# Side-chain replacements in a minibinder against 5-formyltetrahydrofolate cyclo-ligase

The target was 5-formyltetrahydrofolate cyclo-ligase, an enzyme of folate metabolism, from Bacillota. Its site combined a charged helix near the N-terminus with loops and strands rich in aromatic residues.

Target sequence: MKTKEEIRKEMLEMRNTITKDYVFTNSKKILEQLLTVEEFVNSNCVSIYLSFGNEVDTFLIVEWLKQNNKRIVVPYTEKNEIKLTPVYVNDMDEDLTESLFGYPEPIIERVKFARLDEIDFVIVPGVAFDDSKSRIGYGKGYYDQYLSRFNPDVRFAGLAYDFQLLDLIPNEQHDIKMDIIISEKRLIR

Starting binder, 86 residues: MRFDIDFSDLSKDEMLELAEESLDIPPNGFGMLAALYLMAAYARKHGLEGAERFAEAVEEYAESDSADEDELHDVIRILIDVLESQ

This is the structural model for those sequences.
Amino acid sequence: MKTKEEIRKEMLEMRNTITKDYVFTNSKKILEQLLTVEEFVNSNCVSIYLSFGNEVDTFLIVEWLKQNNKRIVVPYTEKNEIKLTPVYVNDMDEDLTESLFGYPEPIIERVKFARLDEIDFVIVPGVAFDDSKSRIGYGKGYYDQYLSRFNPDVRFAGLAYDFQLLDLIPNEQHDIKMDIIISEKRLIR
Amino acid sequence: MRFDIDFSDLSKDEMLELAEESLDIPPNGFGMLAALYLMAAYARKHGLEGAERFAEAVEEYAESDSADEDELHDVIRILIDVLESQ
């Protein structure tokens, strides 16, 4: 059985080969699939990661959330801690900055913290997912810690390109499963 | 508003400057993990001698339970060594 490390290497190598047109086209299809999920459409407050590089383009989803008057929460990484803290983002130009490496992050002095009990749907990144809704992330368990703190009624949706969906990946008892996995070709629930 | 940064277009000198600057700036832990994987992909794509050594260091860091800044800096210094040896 492949290790988490082997899977990360393979999936990230494949993701590094895709074009910007591939990202846009398939991220749009993923949004279309997400819009069939009643739990997402009926949500009021969504936690969503800010995409970077060739990740599924979550800014398309952010645009939909804004247009539909949904509250938008992004995870903020605490300095020197393995901890994601939810913060509200109201304006992408005013509330976000670009890190040294070009990934987006909230300007903590401008934004307000969200309470976990205000969030009713979470959009989750990953490097790989499987048919049993297990997830492999970038490491350190940031999202496993984050997701473990939510009310059981909150739904977790993993977004991925279809090539990131595998039959079986290594998992551990502490790993948090998704409720839904969405690719451009499939919706697994 | 897209943050669409692609490291693949950076020269080796530009990547070296970026890595050196990151030693002086406290990194964001989660976003830095994603950036480290992009740097590993950069090293492989450009055929750098030592790219696999750097990639292994990234994986060891990713599997660590620590948010220790010194561990991150040690990984970045491996990339610096790889870039300087070209």

All structures were models, and their effects on binding were computed rather than measured. Each trial made replacements in the best binder so far, the parent, and was compared with it.

## 1. R2V+F3V+L33D

Computationally, the binder carrying R2V+F3V+L33D bound far less favorably than the parent. In the binder's opening loop, R2 had rested on target F59, and F3 on target F59, E98 and P104. The small valines kept almost none of this. In helix 2, L33 had covered target Y138, K140 and Y142, whereas aspartate reached only K140. Lost nonpolar contact was the likely cause, though no single replacement could be blamed.

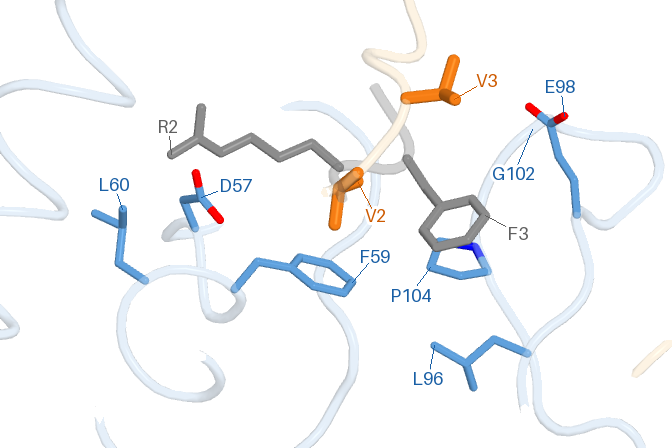
F3V and R2V near target F59, E98, G102 and P104, with old side chains gray, new ones orange and target residues blue. Here and below, any dashes link polar atoms that lie close in one sampled model; some don't hold up in repeat predictions, and the text doesn't count them.

## 2. P26Q+L38T+E59Y

For P26Q+L38T+E59Y, the prediction was a loss of affinity. Binder Q26 still met target K79, but the shorter T38 only grazed target F52. In helix 3, Y59 lay against target K9 and gave up the glutamate's salt bridge to target R8. Either loss could have outweighed the relief of repulsion from target E5.

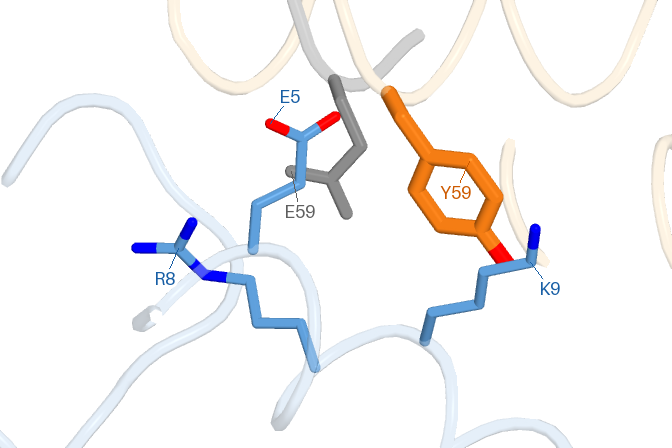
E59Y beside target E5, R8 and K9.

## 3. Y37F

Y37F was predicted to be neutral for binding. The ring, on binder helix 2, stayed against target R8, L12 and Y138, while the hydrogen bond to the Y138 backbone went with the hydroxyl. That bond apparently added little, and the parent was kept.

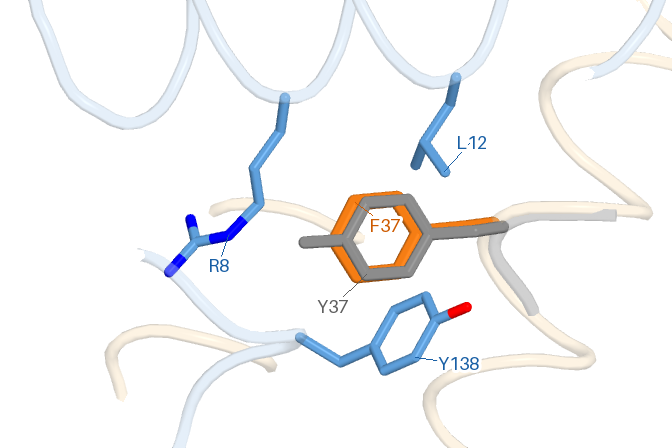
Y37F among target R8, L12 and Y138.

## 4. M39F

The M39F binder was modelled to bind less well than the parent. Both side chains reached from helix 2 to target F101, so the contacts did not explain the drop. A rigid ring may have fitted less comfortably than flexible methionine.

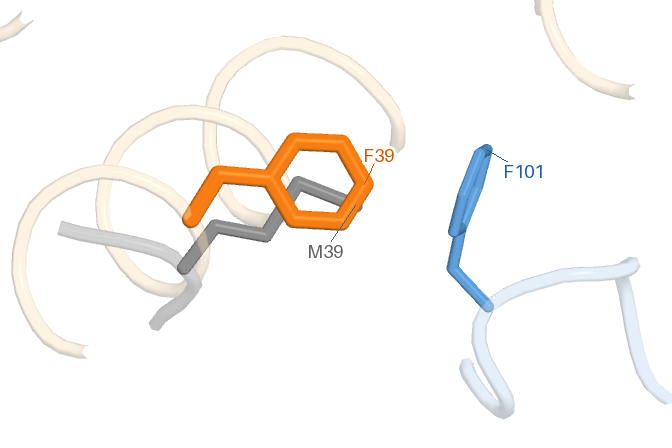
M39F next to target F101.

## 5. F7L+L18M+G29F

The predicted outcome of F7L+L18M+G29F was a large loss of affinity. Binder L7 lost hold of target F101, while M18 retained target L100 and F101. At the start of helix 2, F29 pressed against target T77, K140 and Y142, where glycine had made little contact. Meanwhile, binder I5 left target G102 and binder L33 left target K140, suggesting that the added bulk shifted the fit.

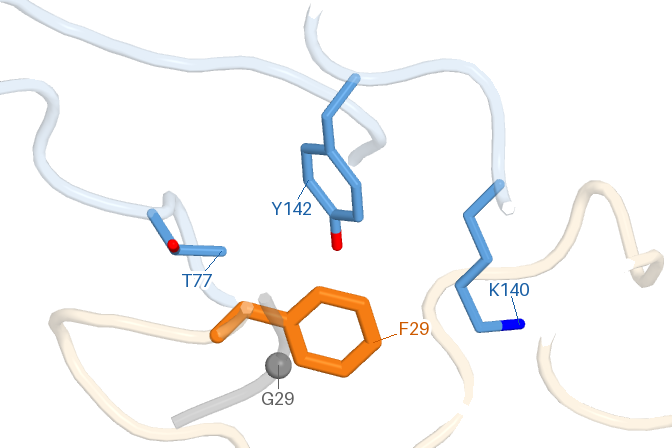
G29F with target T77, K140 and Y142.

## 6. Y61K

Applied to this binder, Y61K was predicted to be detrimental. This helix 3 position kept its backbone hydrogen bond to target K140 but lost the ring that had lain against that lysine. Exchanging an aromatic surface for another positive charge probably suited this neighbor poorly.

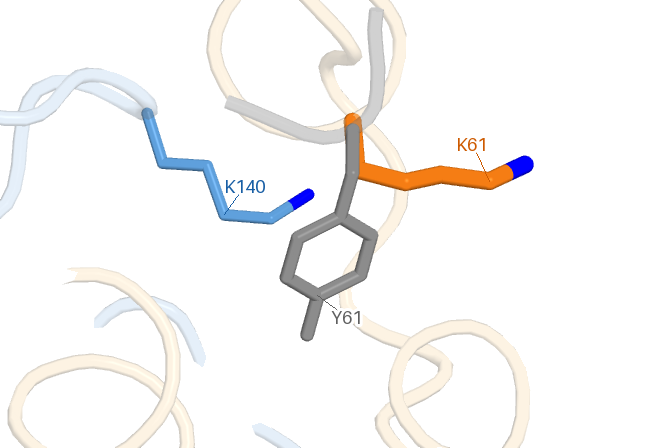
Y61K beside target K140.

## 7. F30Q

Computationally, F30Q bound comparably to the parent. On binder helix 2, F30 had contacted target P125, Y138, Y142 and Y143. Glutamine kept only the last two, so an aromatic ring seemed dispensable here. The parent stayed.

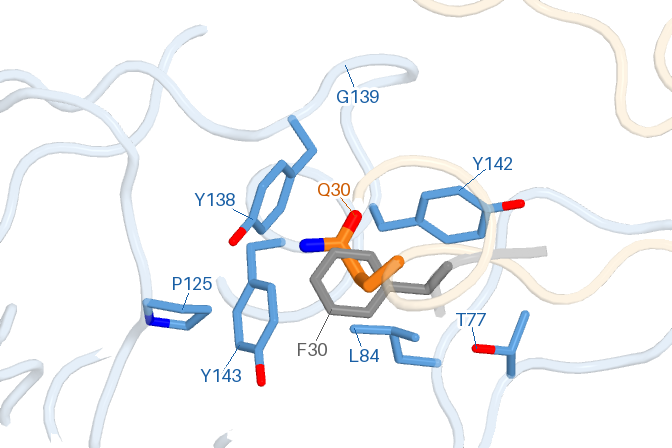
F30Q near target P125, Y138, Y142 and Y143.

## 8. G29M

For G29M, affinity was predicted to fall. Like glycine, methionine only brushed target T77 and Y142, leaving no clear explanation in the contacts. Together with the G29F variant, this suggested that the start of helix 2 preferred glycine's small size or backbone freedom.

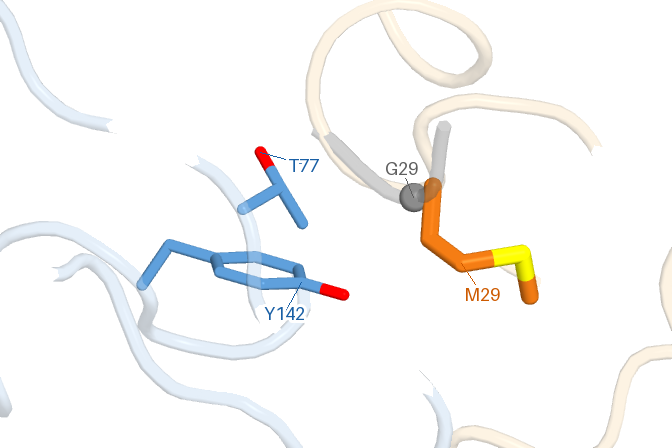
G29M near target T77 and Y142.

## 9. A41I

A41I was predicted to benefit binding. Alanine on binder helix 2 had scarcely reached target N16, whereas isoleucine settled against target L12, E13 and N16. The larger nonpolar side chain probably filled spare room along that target helix, enough to offset lost packing of binder D4 on target K20 and binder L38 on target F52. This became the parent.

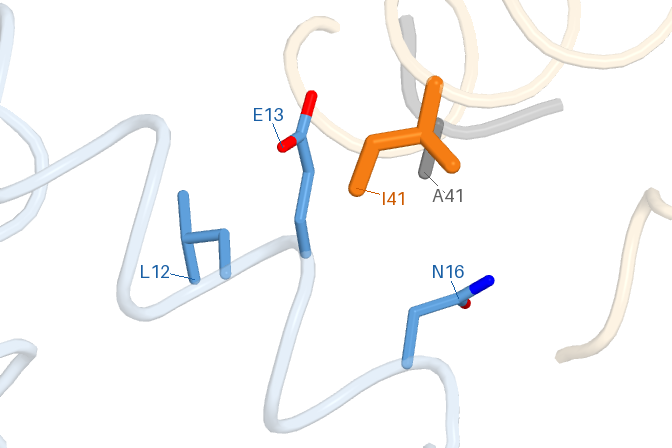
A41I facing target L12, E13 and N16.

## 10. D4G+Y37F+L38Q

The binder carrying D4G+Y37F+L38Q was computed to bind about as well as the parent. Binder G4 traded a salt bridge with target K20 for a backbone hydrogen bond with target G102. F37 again lacked the hydroxyl's bond. Q38 reached target F52, but binder F3 and I5 lost contact with it. Gains and losses may have cancelled, and nothing was carried forward.

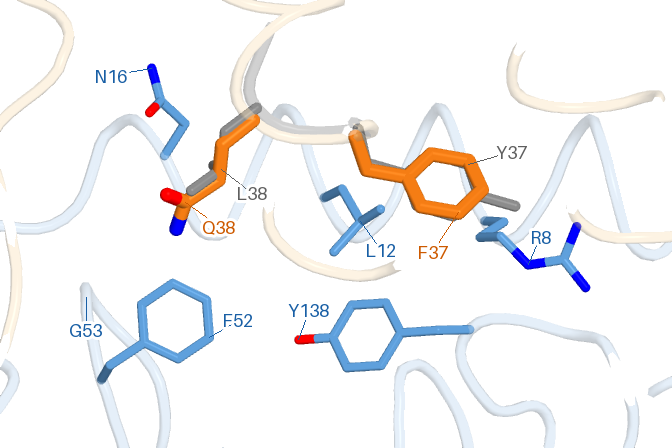
Y37F and L38Q with target R8, L12, N16, F52 and Y138.

## 11. F7Y+Y37F+S64G

For F7Y+Y37F+S64G, the prediction was a gain of affinity. In the binder's opening loop, Y7 hydrogen-bonded to the backbone of target F101, where phenylalanine had only packed against that residue. F37 kept its ring contacts, and G64 lost serine's backbone hydrogen bond to target K140. Since Y37F alone had been neutral, the new Y7 bond or a more flexible loop at G64 was a plausible cause, but neither was isolated. All three replacements entered the parent.

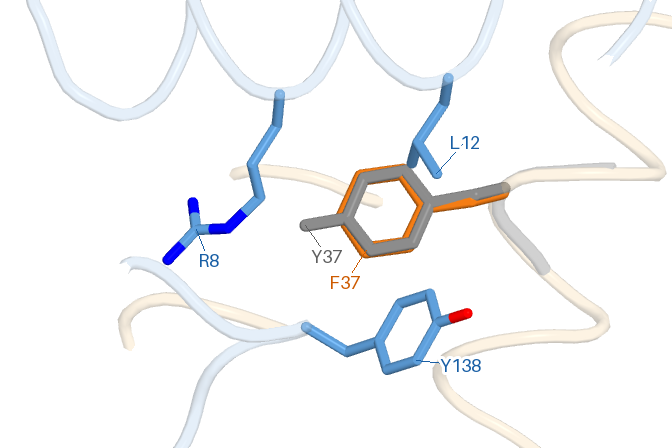
Y37F against target R8, L12 and Y138.

## 12. I5P

I5P was predicted to leave binding unchanged. Proline preserved isoleucine's contacts with target F52 and G102, suggesting that the binder's opening loop tolerated a more constrained nonpolar residue here. It was not adopted.

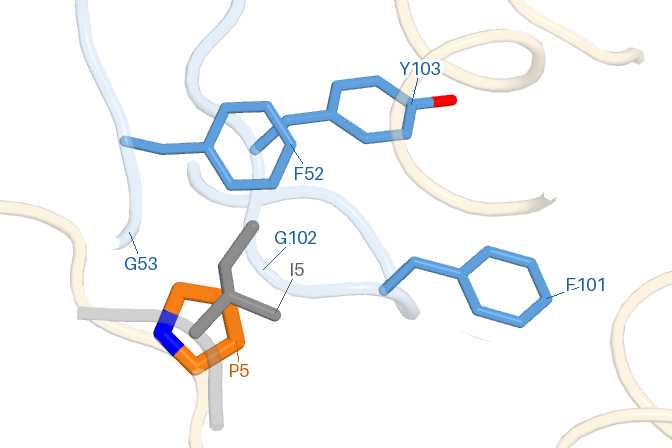
I5P near target F52 and G102.

## 13. N28K

Computationally, N28K bound far worse than the parent. Just before binder helix 2, N28 had hydrogen-bonded to target T77 and E105 and rested on target T77 and Y103. With lysine, the binder could not be placed reliably on the target. A long, charged side chain probably could not reproduce the short amide's geometry, even with acidic E105 nearby.

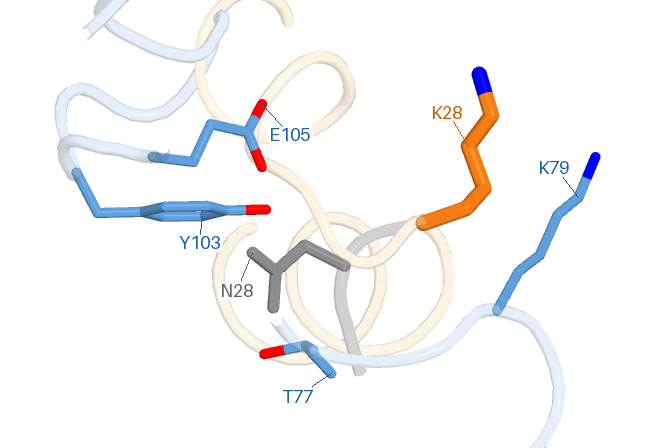
N28K laid onto the parent's pose, with target T77, K79, Y103 and E105.

## 14. I5L+L18I+E49R

For I5L+L18I+E49R, no change in affinity was predicted. Binder L5 kept target G102 but lost F52, and I18 in helix 1 still covered target L100 and F101. Loop position 49 had no lasting target contact with either charge. The conservative swaps seemed tolerated, and the parent stood.

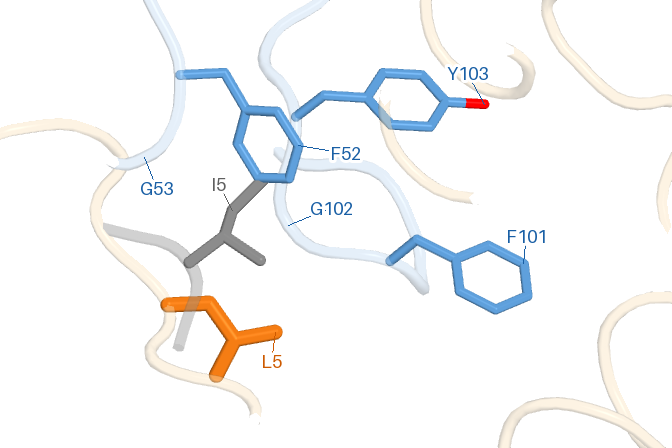
I5L near target F52 and G102.

## 15. Y7F+L33Q+R44E

Y7F+L33Q+R44E was predicted to weaken binding. Binder F7 lost the hydrogen bond to the target F101 backbone. Q33 kept target Y138 and K140 but lost G139 and Y142. E44, on helix 2, gained a salt bridge to target K9 but now faced target E13 with a like charge, reversing arginine's situation. That looked like an even trade, making the other two replacements likelier, though unproven, causes.

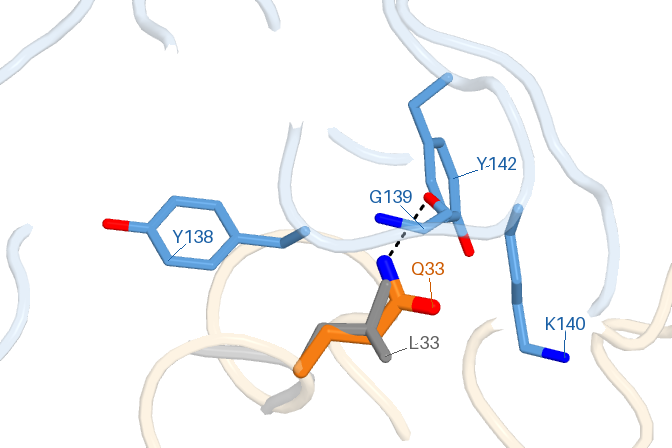
L33Q beside target Y138, G139, K140 and Y142.

## 16. E63Q

The E63Q binder was modelled to bind comparably to the parent. Glutamate on helix 3 had formed a salt bridge with target R8 while sitting near the like charge of target E5. Glutamine gave up the bridge and hydrogen-bonded to E5, apparently an equal exchange. The parent was retained.

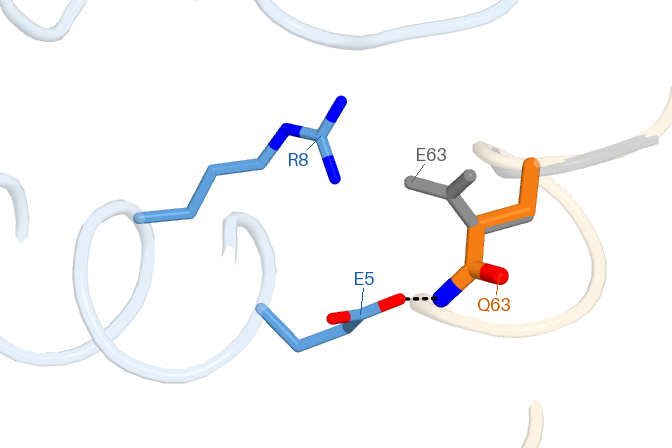
E63Q with target E5 and R8.

## 17. E21M+F30Y+S66E

The predicted outcome of E21M+F30Y+S66E was unchanged affinity. Binder M21 lay on target L100 as glutamate had. Y30 kept target Y138, Y142 and Y143 but lost T77. E66 preserved the hydrogen bond to target K140, as expected for one made through the binder's backbone. These replacements were not kept.

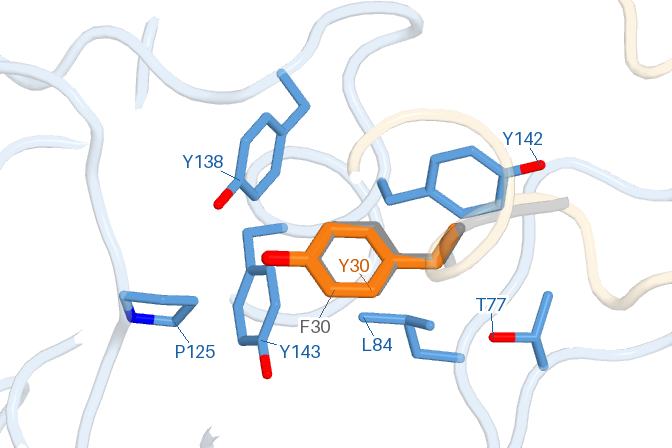
F30Y among target T77, Y138, Y142 and Y143.

## What the predictions favored

The best design came from trial 11 and carried F7Y+Y37F+A41I+S64G. Its interface was modelled with confidence, and it was predicted to bind better than the starting binder.

Final sequence: MRFDIDYSDLSKDEMLELAEESLDIPPNGFGMLAALFLMAIYARKHGLEGAERFAEAVEEYAEGDSADEDELHDVIRILIDVLESQ

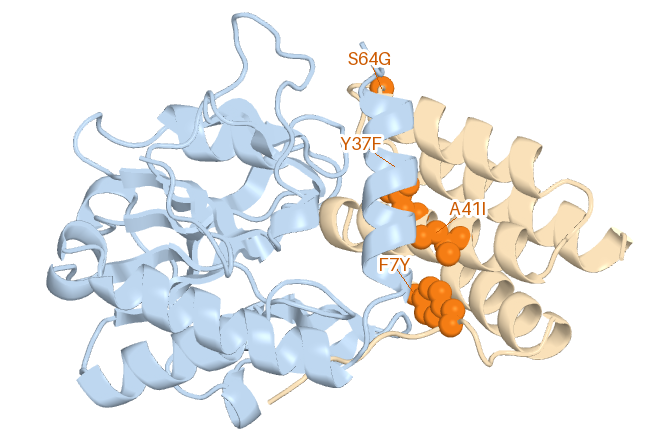
The final complex, with the target pale blue, the binder pale orange and side chains that differ from the start as orange spheres.

The predictions favored a nonpolar helix 2 with well-matched side-chain sizes. Single replacements supported isoleucine over alanine at binder position 41, facing target L12, E13 and N16, and methionine over phenylalanine at 39, facing target F101. They also supported asparagine at 28 for bonding to target T77 and E105, glycine at 29, and tyrosine at 61 against target K140.

Combined replacements gave less certain support to binder F3 against target F59 and P104, Y7 at the target F101 backbone, and L33 across target Y138 to Y142. Binder positions 5, 30 and 63 were more forgiving, and 37 accepted either phenylalanine or tyrosine.

The changes to avoid were lysine at binder positions 28 or 61, bulk at 29, a ring at 39 and probably polar residues at 33. Near the target's mixed charges at E5, R8, K9 and E13, no variant with altered charge improved predicted binding, whereas added nonpolar contact at binder position 41 did.